Q: What is the target?

A: It is a bacterial YdhG-like domain-containing protein, possibly just one domain of it. The site is a surface of strands and loops that mixes hydrophobic and charged side chains.

Q: Here is the target sequence: MAELQTKPTDAKVTDFLAAIADEQQRADAQVIVELMREVTKAEAQMWGPSIVGFGSCHYVYESGREGDWFLTGFSPRARNLTLYIMPGFEDYAELLGRLGKHKTGKSCLYINRLADVDLKVLRTLVKKSAAHIKRKYKPSSPGAAKGVAKQPVVKKPAAKKAAVKKAAAKKKPAARKKSASRV

And here is the starting minibinder, 93 residues long: GAEAFAAAMFREAQEQGPEAMFFFLLYDIYDYETGGGEFDAEAFYRFLRREVAPQQLRRYAEILRDMIAHLRREDPDSPFIPQLEALYRLLRR

Predicted starting complex, target first:
């Protein structure tokens, strides 16, 4: 089969970083590489033309197809550094509140310059994110296939609506019946 | 709306696996760089054509087909199915 962008490529990370025109962004990118390498204990690899990824896990799709992806990574973009926080940000509100200047999508953290953020907070965020993914997907040996079972994630939003109704029904409808209470 | 679509795509990608996650990362970046708004399949297709090789676009069409099939089984009334199908038709051109 043709090579997929979701696999590590032969492109050298060093050449990609050296090609970053903006000196500040290039320096910031090298700091991020060191941070992510230390946190993940993995060397940087190119994942497609513009993504520097760290670590990998293996997954088997419902269709029987297989694929790989990284634990975390980043891409220098024209106006920001985009960091990939794969679990998203639901559990990290406190860390984001202490981080400094940033924007978020669903799984992307956007930072204009590293000088705008607290690097200790950023390190903690990346570390927690990578650990979350490692627990969800066990690290694979070469050739070992390990996937997360296909789960009906889409049904959980509908269950939220049902859960709200069930929670209302679970309200303490039994007022304290004090048959022993004094009149 | 646009936030609800992105959230649904994120959850679906997390369930489907790494190629779907990489596809979603490209959408997340696109959405951020264009300032958000309603999903525009034609505009996102043009973004993908700039960011990935033609061979990868064909792979994304296959992945998207499987994602749509999964969504139809789990939430057949999802308002996002027509939007994903519009993108699928563009990708397989």
């Amino acid at each position: 089969m043709a090579e997929l962008q979701t696999k590590p490529t032969d492109a050298k990370v060093t050449d990609f970083l050296a090609a970053i025109a903006d000196e500040q962004q290039r320096a910031d990118a090298q700091v991020i590489v060191e941070l992510m390498r230390e946190v993940t204990k993995a060397e940087a690899q190119m994942w497609g033309p513009s993504i520097v990824g760290f670590g990998s896990c293996h997954y088997v799709y419902e269709s029987g197809r297989e694929g790989d992806w990284f634990l975390t990574g980043f891409s220098p973009r024209a106006r920001n550094l985009t960091l990939y926080i794969m679990p998203g940000f639901e559990d990290y509100a406190e860390l984001l509140g202490r981080l400094g200047k940033h924007k978020t999508g669903k799984s992307c953290l956007y930072i204009n310059r590293l000088a705008d953020v607290d690097l200790k907070v950023l390190r903690t965020l990346v570390k927690k994110s990578a650990a979350h993914i490692k627990r969800k997907y066990k690290p694979s040996s070469p050739g070992a296939a390990k996937g997360v079972a296909k789960q009906p994630v889409v049904k959980k939003p509908a269950a939220k609506k049902a859960a709200v109704k069930k929670a209302a029904a679970k309200k303490k409808p039994a007022a304290r019946k004090k048959s022993a209470s004094r009149v | 709306g646009a936030e609800a679509f992105a959230a649904a795509m994120f959850r679906e990608a997390q369930e489907q696996g790494p190629e779907a996650m990489f596809f979603f990362l490209l959408y997340d970046i696109y959405d951020y760089e264009t300032g958000g708004g309603e999903f525009d399949a034609e505009a996102f297709y043009r973004f993908l054509r700039r960011e990935v090789a033609p061979q990868q676009l064909r792979r994304y069409a296959e992945i998207l087909r499987d994602m749509i099939a999964h969504l139809r089984r789990e939430d057949p009334d999802s308002p996002f199915i027509p939007q994903l199908e519009a993108l699928y038709r563009l990708l397989r051109r």

How do they meet?

A: The binder's second helix makes most of the contacts, lying against the target's Trp69, Tyr84, Met86 and the stretch from Gly105 to Tyr110. Its third and fourth helices add salt bridges. Every structure and outcome here comes from computation, with nothing measured in an assay.

Q: Each variant builds on the current lead, initially the starting design. What does M21F/R73K in the binder do to the interaction?

A: It loosens the predicted interaction greatly, leaving no reliable pose. Binder Met21 rests on target Trp69 and Met86, and binder Arg73 pairs with target Glu62. A rigid ring may fit poorly in place of flexible methionine, though either substitution could be responsible.

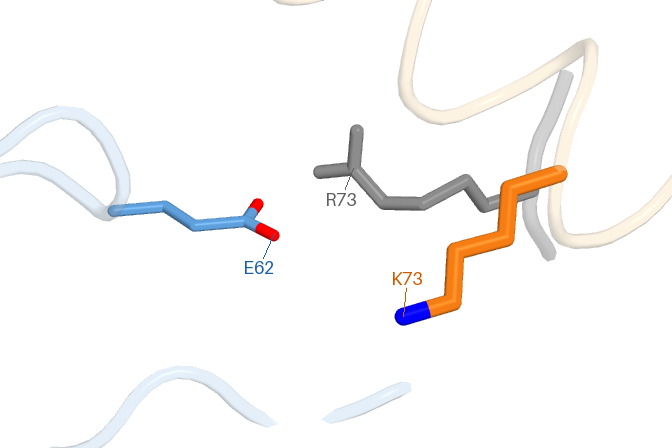
R73K near target Glu62, overlaid on the earlier pose, with the old side chain gray, the new one orange and target residues blue. Each close-up shows one of several predicted models, with close polar atoms joined by dashes; some don't hold up in repeat predictions, and the text doesn't count them.

Q: How does Y32P/E62Y affect binding strength?

A: Predicted strength falls sharply, and the binder has no dependable placement. Its Tyr32 lies against target Lys103 and Tyr110, while its Glu62 only grazes target Arg65. Proline removes the ring and a backbone hydrogen bond donor, so it probably disturbs the second helix.

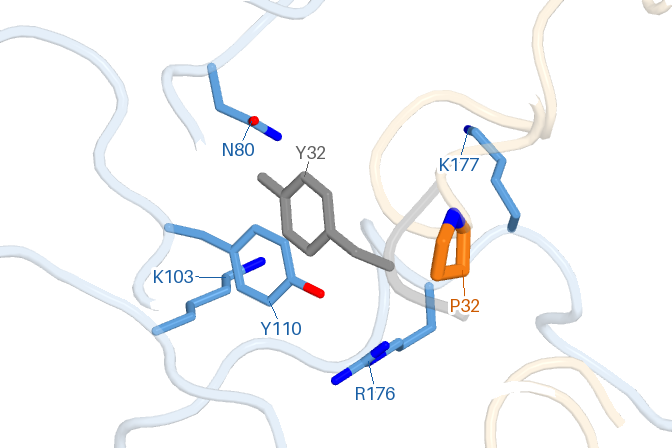
Y32P with target Asn80, Lys103 and Tyr110.

Q: Is E62R/L71K beneficial, detrimental or neutral?

A: Neutral, as predicted. Binder position 62 skims target Arg65 with either charge, and position 71 has no lasting contact, which may explain the tolerance. Binder Glu19 loses touch with target Thr6 and Tyr61 at no evident cost.

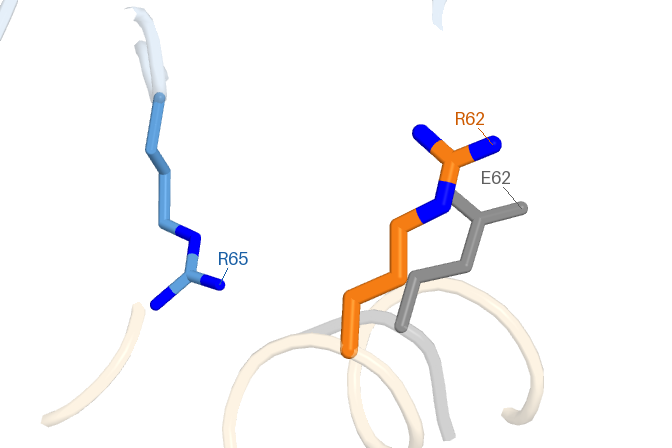
E62R beside target Arg65.

Q: Does P18D/E51T bring stronger binding than the current lead?

A: No, predicted binding is far weaker, with no trustworthy pose. Binder Pro18 sits against target Tyr59 and Trp69, an aromatic surface that likely suits a charged aspartate badly. Threonine also cannot keep binder Glu51's salt bridge to target Arg77.

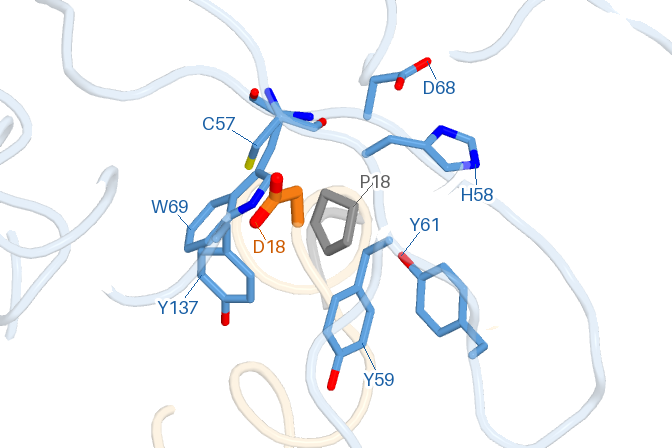
P18D overlaid on the earlier pose, near target Tyr59, Tyr61 and Trp69.

Q: Does F22W/R59Y leave binding unchanged?

A: No, modelled binding drops steeply and the pose becomes uncertain. Binder Phe22 contacts target Gln5 and Ile51, and tryptophan may be too bulky there. Tyrosine removes binder Arg59's charge from beside target Arg65, but any relief from repulsion fails to rescue the pair.

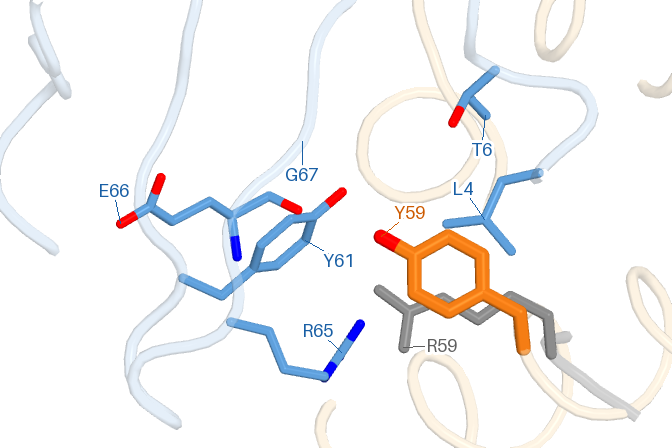
R59Y overlaid on the earlier pose, near target Leu4, Arg65 and Glu66.

Q: What does G17N/A20F do to the interaction?

A: It loosens it in the prediction. The binder's Gly17 and Ala20 both brush target Tyr61. The pose moves, and the new asparagine settles against that ring while the phenylalanine finds no stable partner. Losing small residues at the start of the second helix may upset its seating.

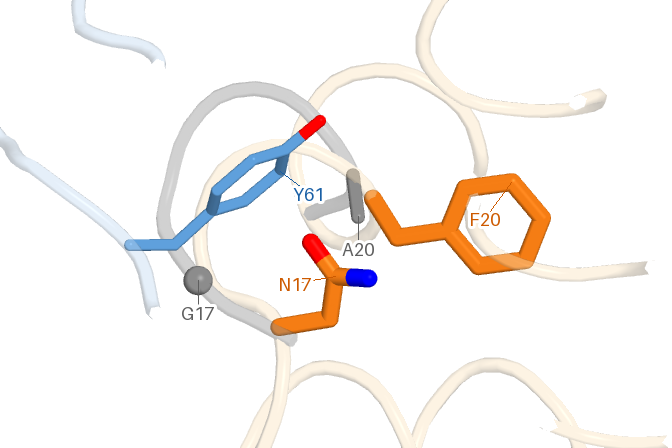
G17N/A20F near target Tyr61, with the old binder overlaid on the new pose.

Q: What is the impact of Q16Y/A20Q on binding strength?

A: Computed strength decreases. Binder position 16 goes from skimming target Tyr59 and Tyr61 to skimming only Tyr61, and position 20 loses its light contact. As the binder shifts, its Phe24 leaves target Lys106. Both variants that enlarge Ala20 fare worse, hinting that it should stay small.

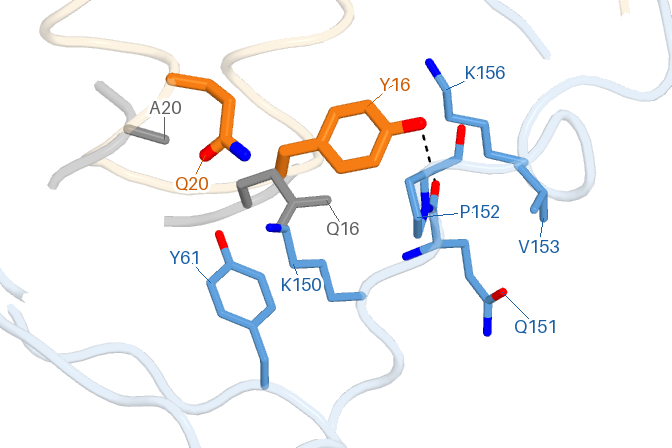
Q16Y/A20Q with target Tyr61 and residues of the target's C-terminal stretch.

Q: Which label fits Y32P/L71A: beneficial, detrimental or neutral?

A: Strongly detrimental by prediction, with no credible pose. Binder Leu71 has no regular target contact and has already tolerated lysine. Suspicion therefore falls again on proline displacing binder Tyr32 from target Lys103 and Tyr110.

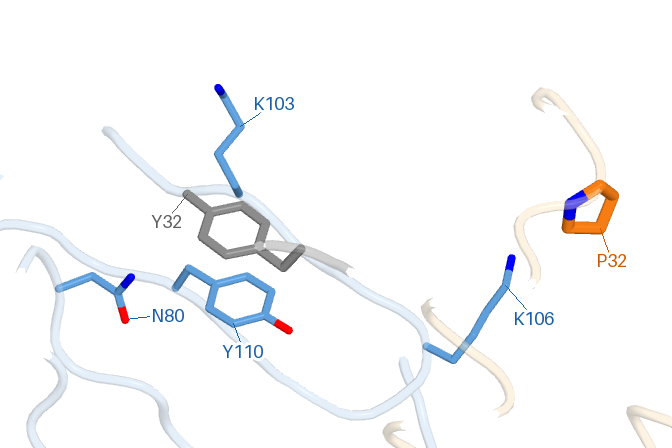
Y32P overlaid on the earlier pose, near target Lys103, Lys106 and Tyr110.

Q: Does Y60F/I63F bind more strongly than the current lead?

A: No, binding is expected to be much weaker, and no clear pose emerges. Binder Tyr60 only grazes target Gln5, as binder Ile63 does target Arg65. Such faint contacts don't explain the loss; the binder's own packing may suffer.

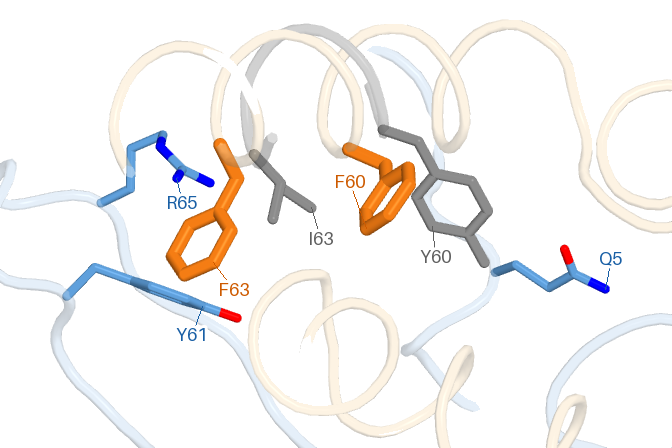
Y60F/I63F overlaid on the earlier pose, with target Gln5, Tyr61 and Arg65.

Q: Is binding unchanged by F22M/L25Q?

A: No, predicted binding rises greatly, and this becomes the current lead. In a shifted pose, binder Met22 keeps phenylalanine's contact with target Ile51 and trades Gln5 for Trp69, Phe70 and Tyr84. Binder Gln25 gives up leucine's contacts with target Phe70 and Met86, stays against Tyr84, reaches Cys108 and hydrogen bonds to both the backbone and side chain of Ser107.

The flexible methionine plausibly molds to the aromatic patch while the amide satisfies the polar loop beside it. They arrive together, so neither earns the credit alone.

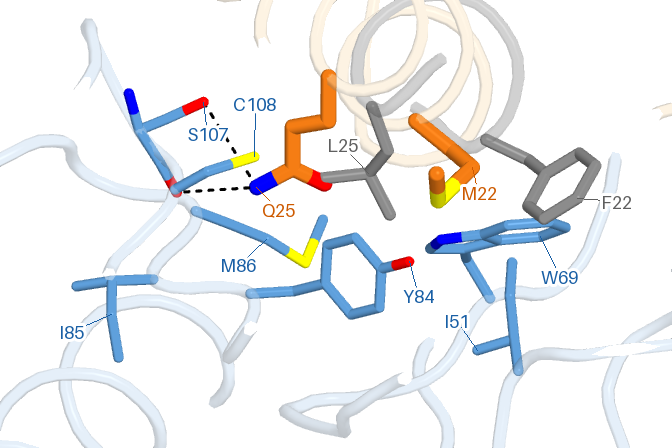
F22M/L25Q among target Ile51, Trp69, Tyr84, Ser107 and Cys108.

Q: What happens to the interaction with F10R/Q56I?

A: The modelled interaction loosens a great deal. Binder Phe10 covers target Gly88, Lys106 and Ser107, whereas arginine keeps only Lys106, a residue of like charge. Binder position 56 has no persistent contact before or after, so losing the ring is the likelier cause.

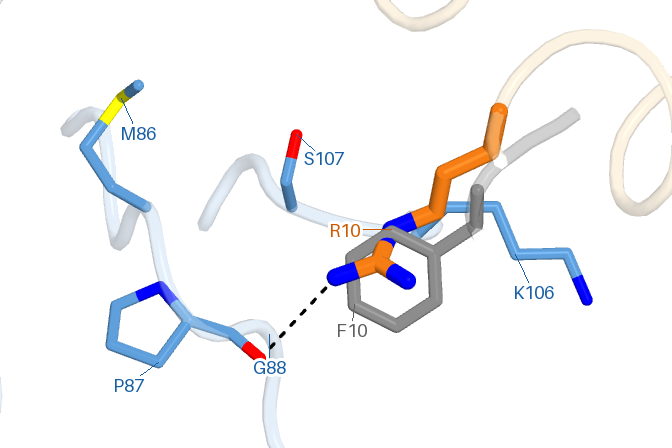
F10R near target Gly88, Lys106 and Ser107.

Q: How does D28E/Y32P affect binding strength?

A: Predicted strength decreases drastically, with no reliable placement. Binder Asp28 hydrogen bonds to the target backbone at Lys106, Ser107 and Cys108, and glutamate lengthens that side chain. But proline at binder position 32 has accompanied such a collapse every time, so this says little about glutamate.

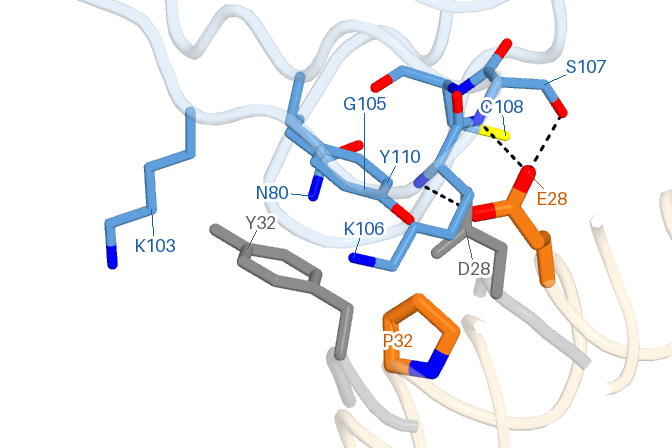
D28E/Y32P with target Lys103, Gly105 to Cys108, and Tyr110.

Q: Is Q16Y/A53K beneficial, detrimental or neutral?

A: The prediction is neutral. Binder position 16 now leans on target Tyr61 as either glutamine or tyrosine, and position 53 makes no consistent contact. This adds to the suspicion that A20Q hurt the earlier Q16Y variant, although the lead has since changed.

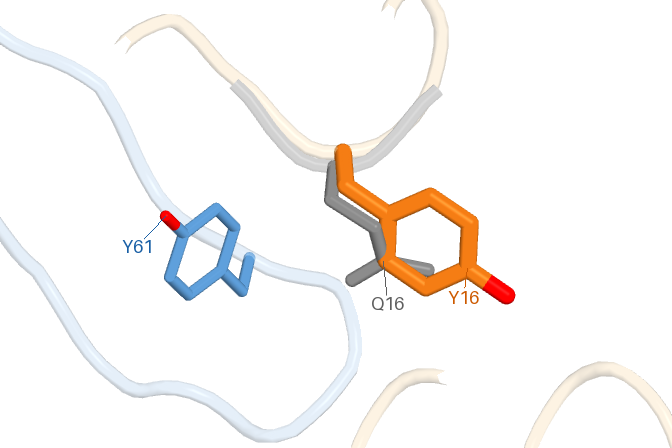
Q16Y beside target Tyr61, with the old binder overlaid on the new pose.

Q: Does D28E/A53S bring stronger binding than the current lead?

A: Yes, stronger binding is predicted, and both substitutions carry forward. Binder Glu28 keeps aspartate's hydrogen bonds to the target backbone and adds one to the Ser107 side chain, perhaps through its longer reach. Binder Ser53 just brushes target Pro49, and the adjusted pose brings binder Ile29 against target Arg77.

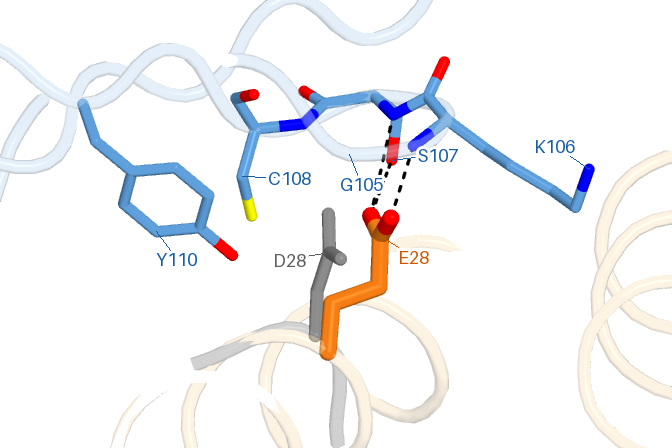
D28E with target Gly105 to Cys108 and Tyr110.

Q: Does R11F/E28D leave binding unchanged?

A: No, computed binding goes down. Binder position 11 gains a contact with target Lys161, but returning to Asp28 forfeits the bond to target Ser107's side chain, and binder Ile29 leaves target Arg77. The reversal supports glutamate at 28, though R11F could contribute.

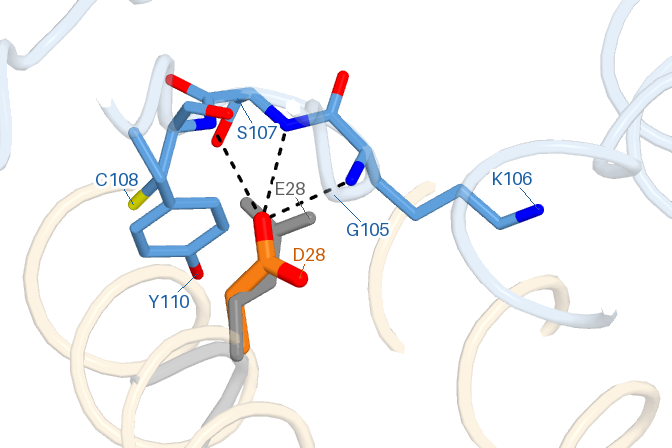
E28D with target Gly105 to Cys108 and Tyr110, the old binder overlaid on the new pose.

Q: What does E33D/E51L do to the interaction?

A: It is predicted to loosen it. Binder Asp33 preserves glutamate's salt bridge to target Arg77. Binder Leu51, however, loses both its bridge to that arginine and a hydrogen bond to target Ser50, merely grazing Pro49. This polar spot seems to prefer an acid, consistent with the E51T variant.

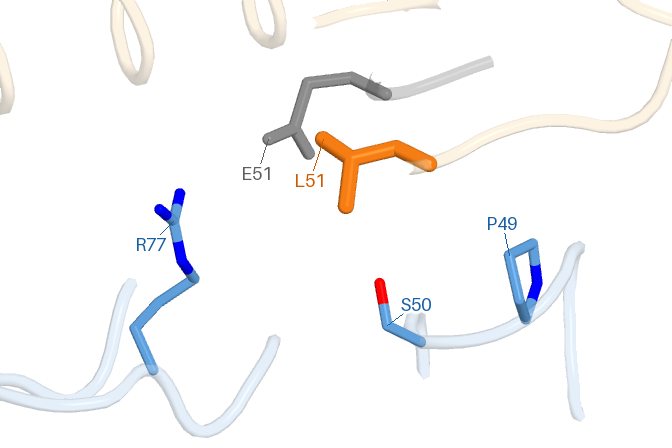
E51L near target Pro49, Ser50 and Arg77.

Q: What is the impact of I29V/Y32F on binding strength?

A: Predicted strength increases, making this the current lead. Binder Val29 keeps isoleucine's contact with target Arg77 but releases Thr82 and Tyr84. Binder Phe32 still lies on target Lys103 and Tyr110, so the hydroxyl appears dispensable.

The pose shifts, and binder Gln16 hydrogen bonds to target Arg65, binder Arg59 bonds to the backbone of target Glu66, and binder Gln56 meets target Trp69. Binder Glu62 loses a salt bridge to target Arg65. The trimmed side chains may let the whole binder seat better.

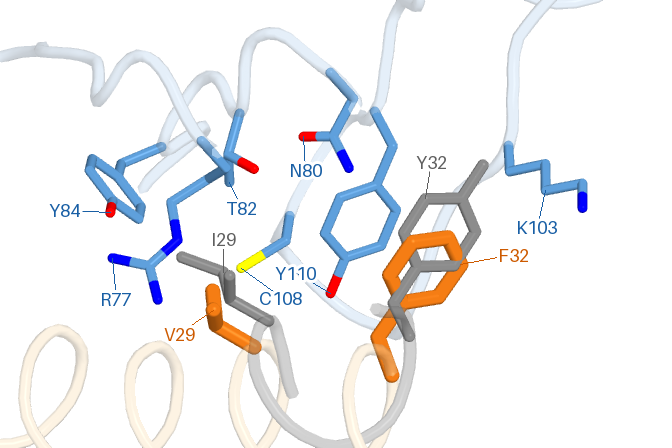
I29V/Y32F with target Arg77, Thr82, Tyr84, Lys103 and Tyr110.

Q: Which design is best overall?

A: That one, which carries F22M/L25Q/D28E/I29V/Y32F/A53S. It has a confidently modelled interface and is predicted to bind far better than the starting design.

Its sequence is: GAEAFAAAMFREAQEQGPEAMMFFQLYEVYDFETGGGEFDAEAFYRFLRREVSPQQLRRYAEILRDMIAHLRREDPDSPFIPQLEALYRLLRR

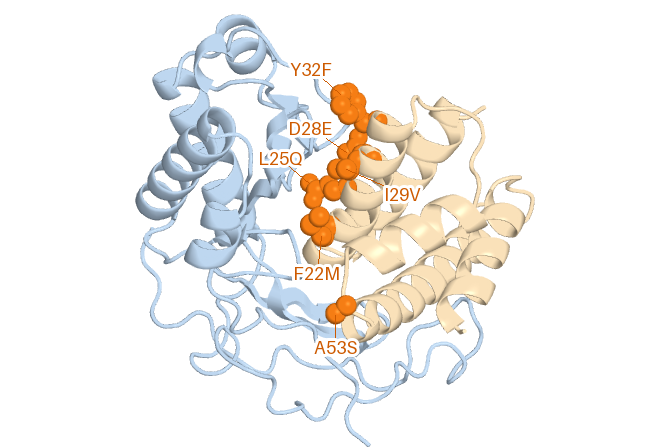
The whole final complex, with the target pale blue, the binder pale orange and side chains that differ from the start as orange spheres.

Q: What does this target want from a binder?

A: The predictions favor an intact second helix with nonpolar groups facing the target's aromatics and polar groups facing its Ser107 loop. That means binder Pro18 against target Tyr59 and Trp69, with flexible methionines at 21 and 22, by target Met86 and the Trp69, Phe70 and Tyr84 patch respectively. Binder Gln25 and Glu28 supply the hydrogen bonds to the loop.

Around these, the predictions favor binder Phe10 against target Lys106, a compact valine at 29, and an aromatic ring at 32 against target Lys103 and Tyr110. Acids at binder positions 33 and 51 pair with target Arg77, while binder Arg73 pairs with target Glu62.

They disfavor variants with proline at binder position 32, charge at 10 or 18, larger residues at 20, bulkier rings at 21 or 22, no acid at 51, or phenylalanines at 60 and 63 together. Every variant changes two residues, so each preference for a single position remains an inference.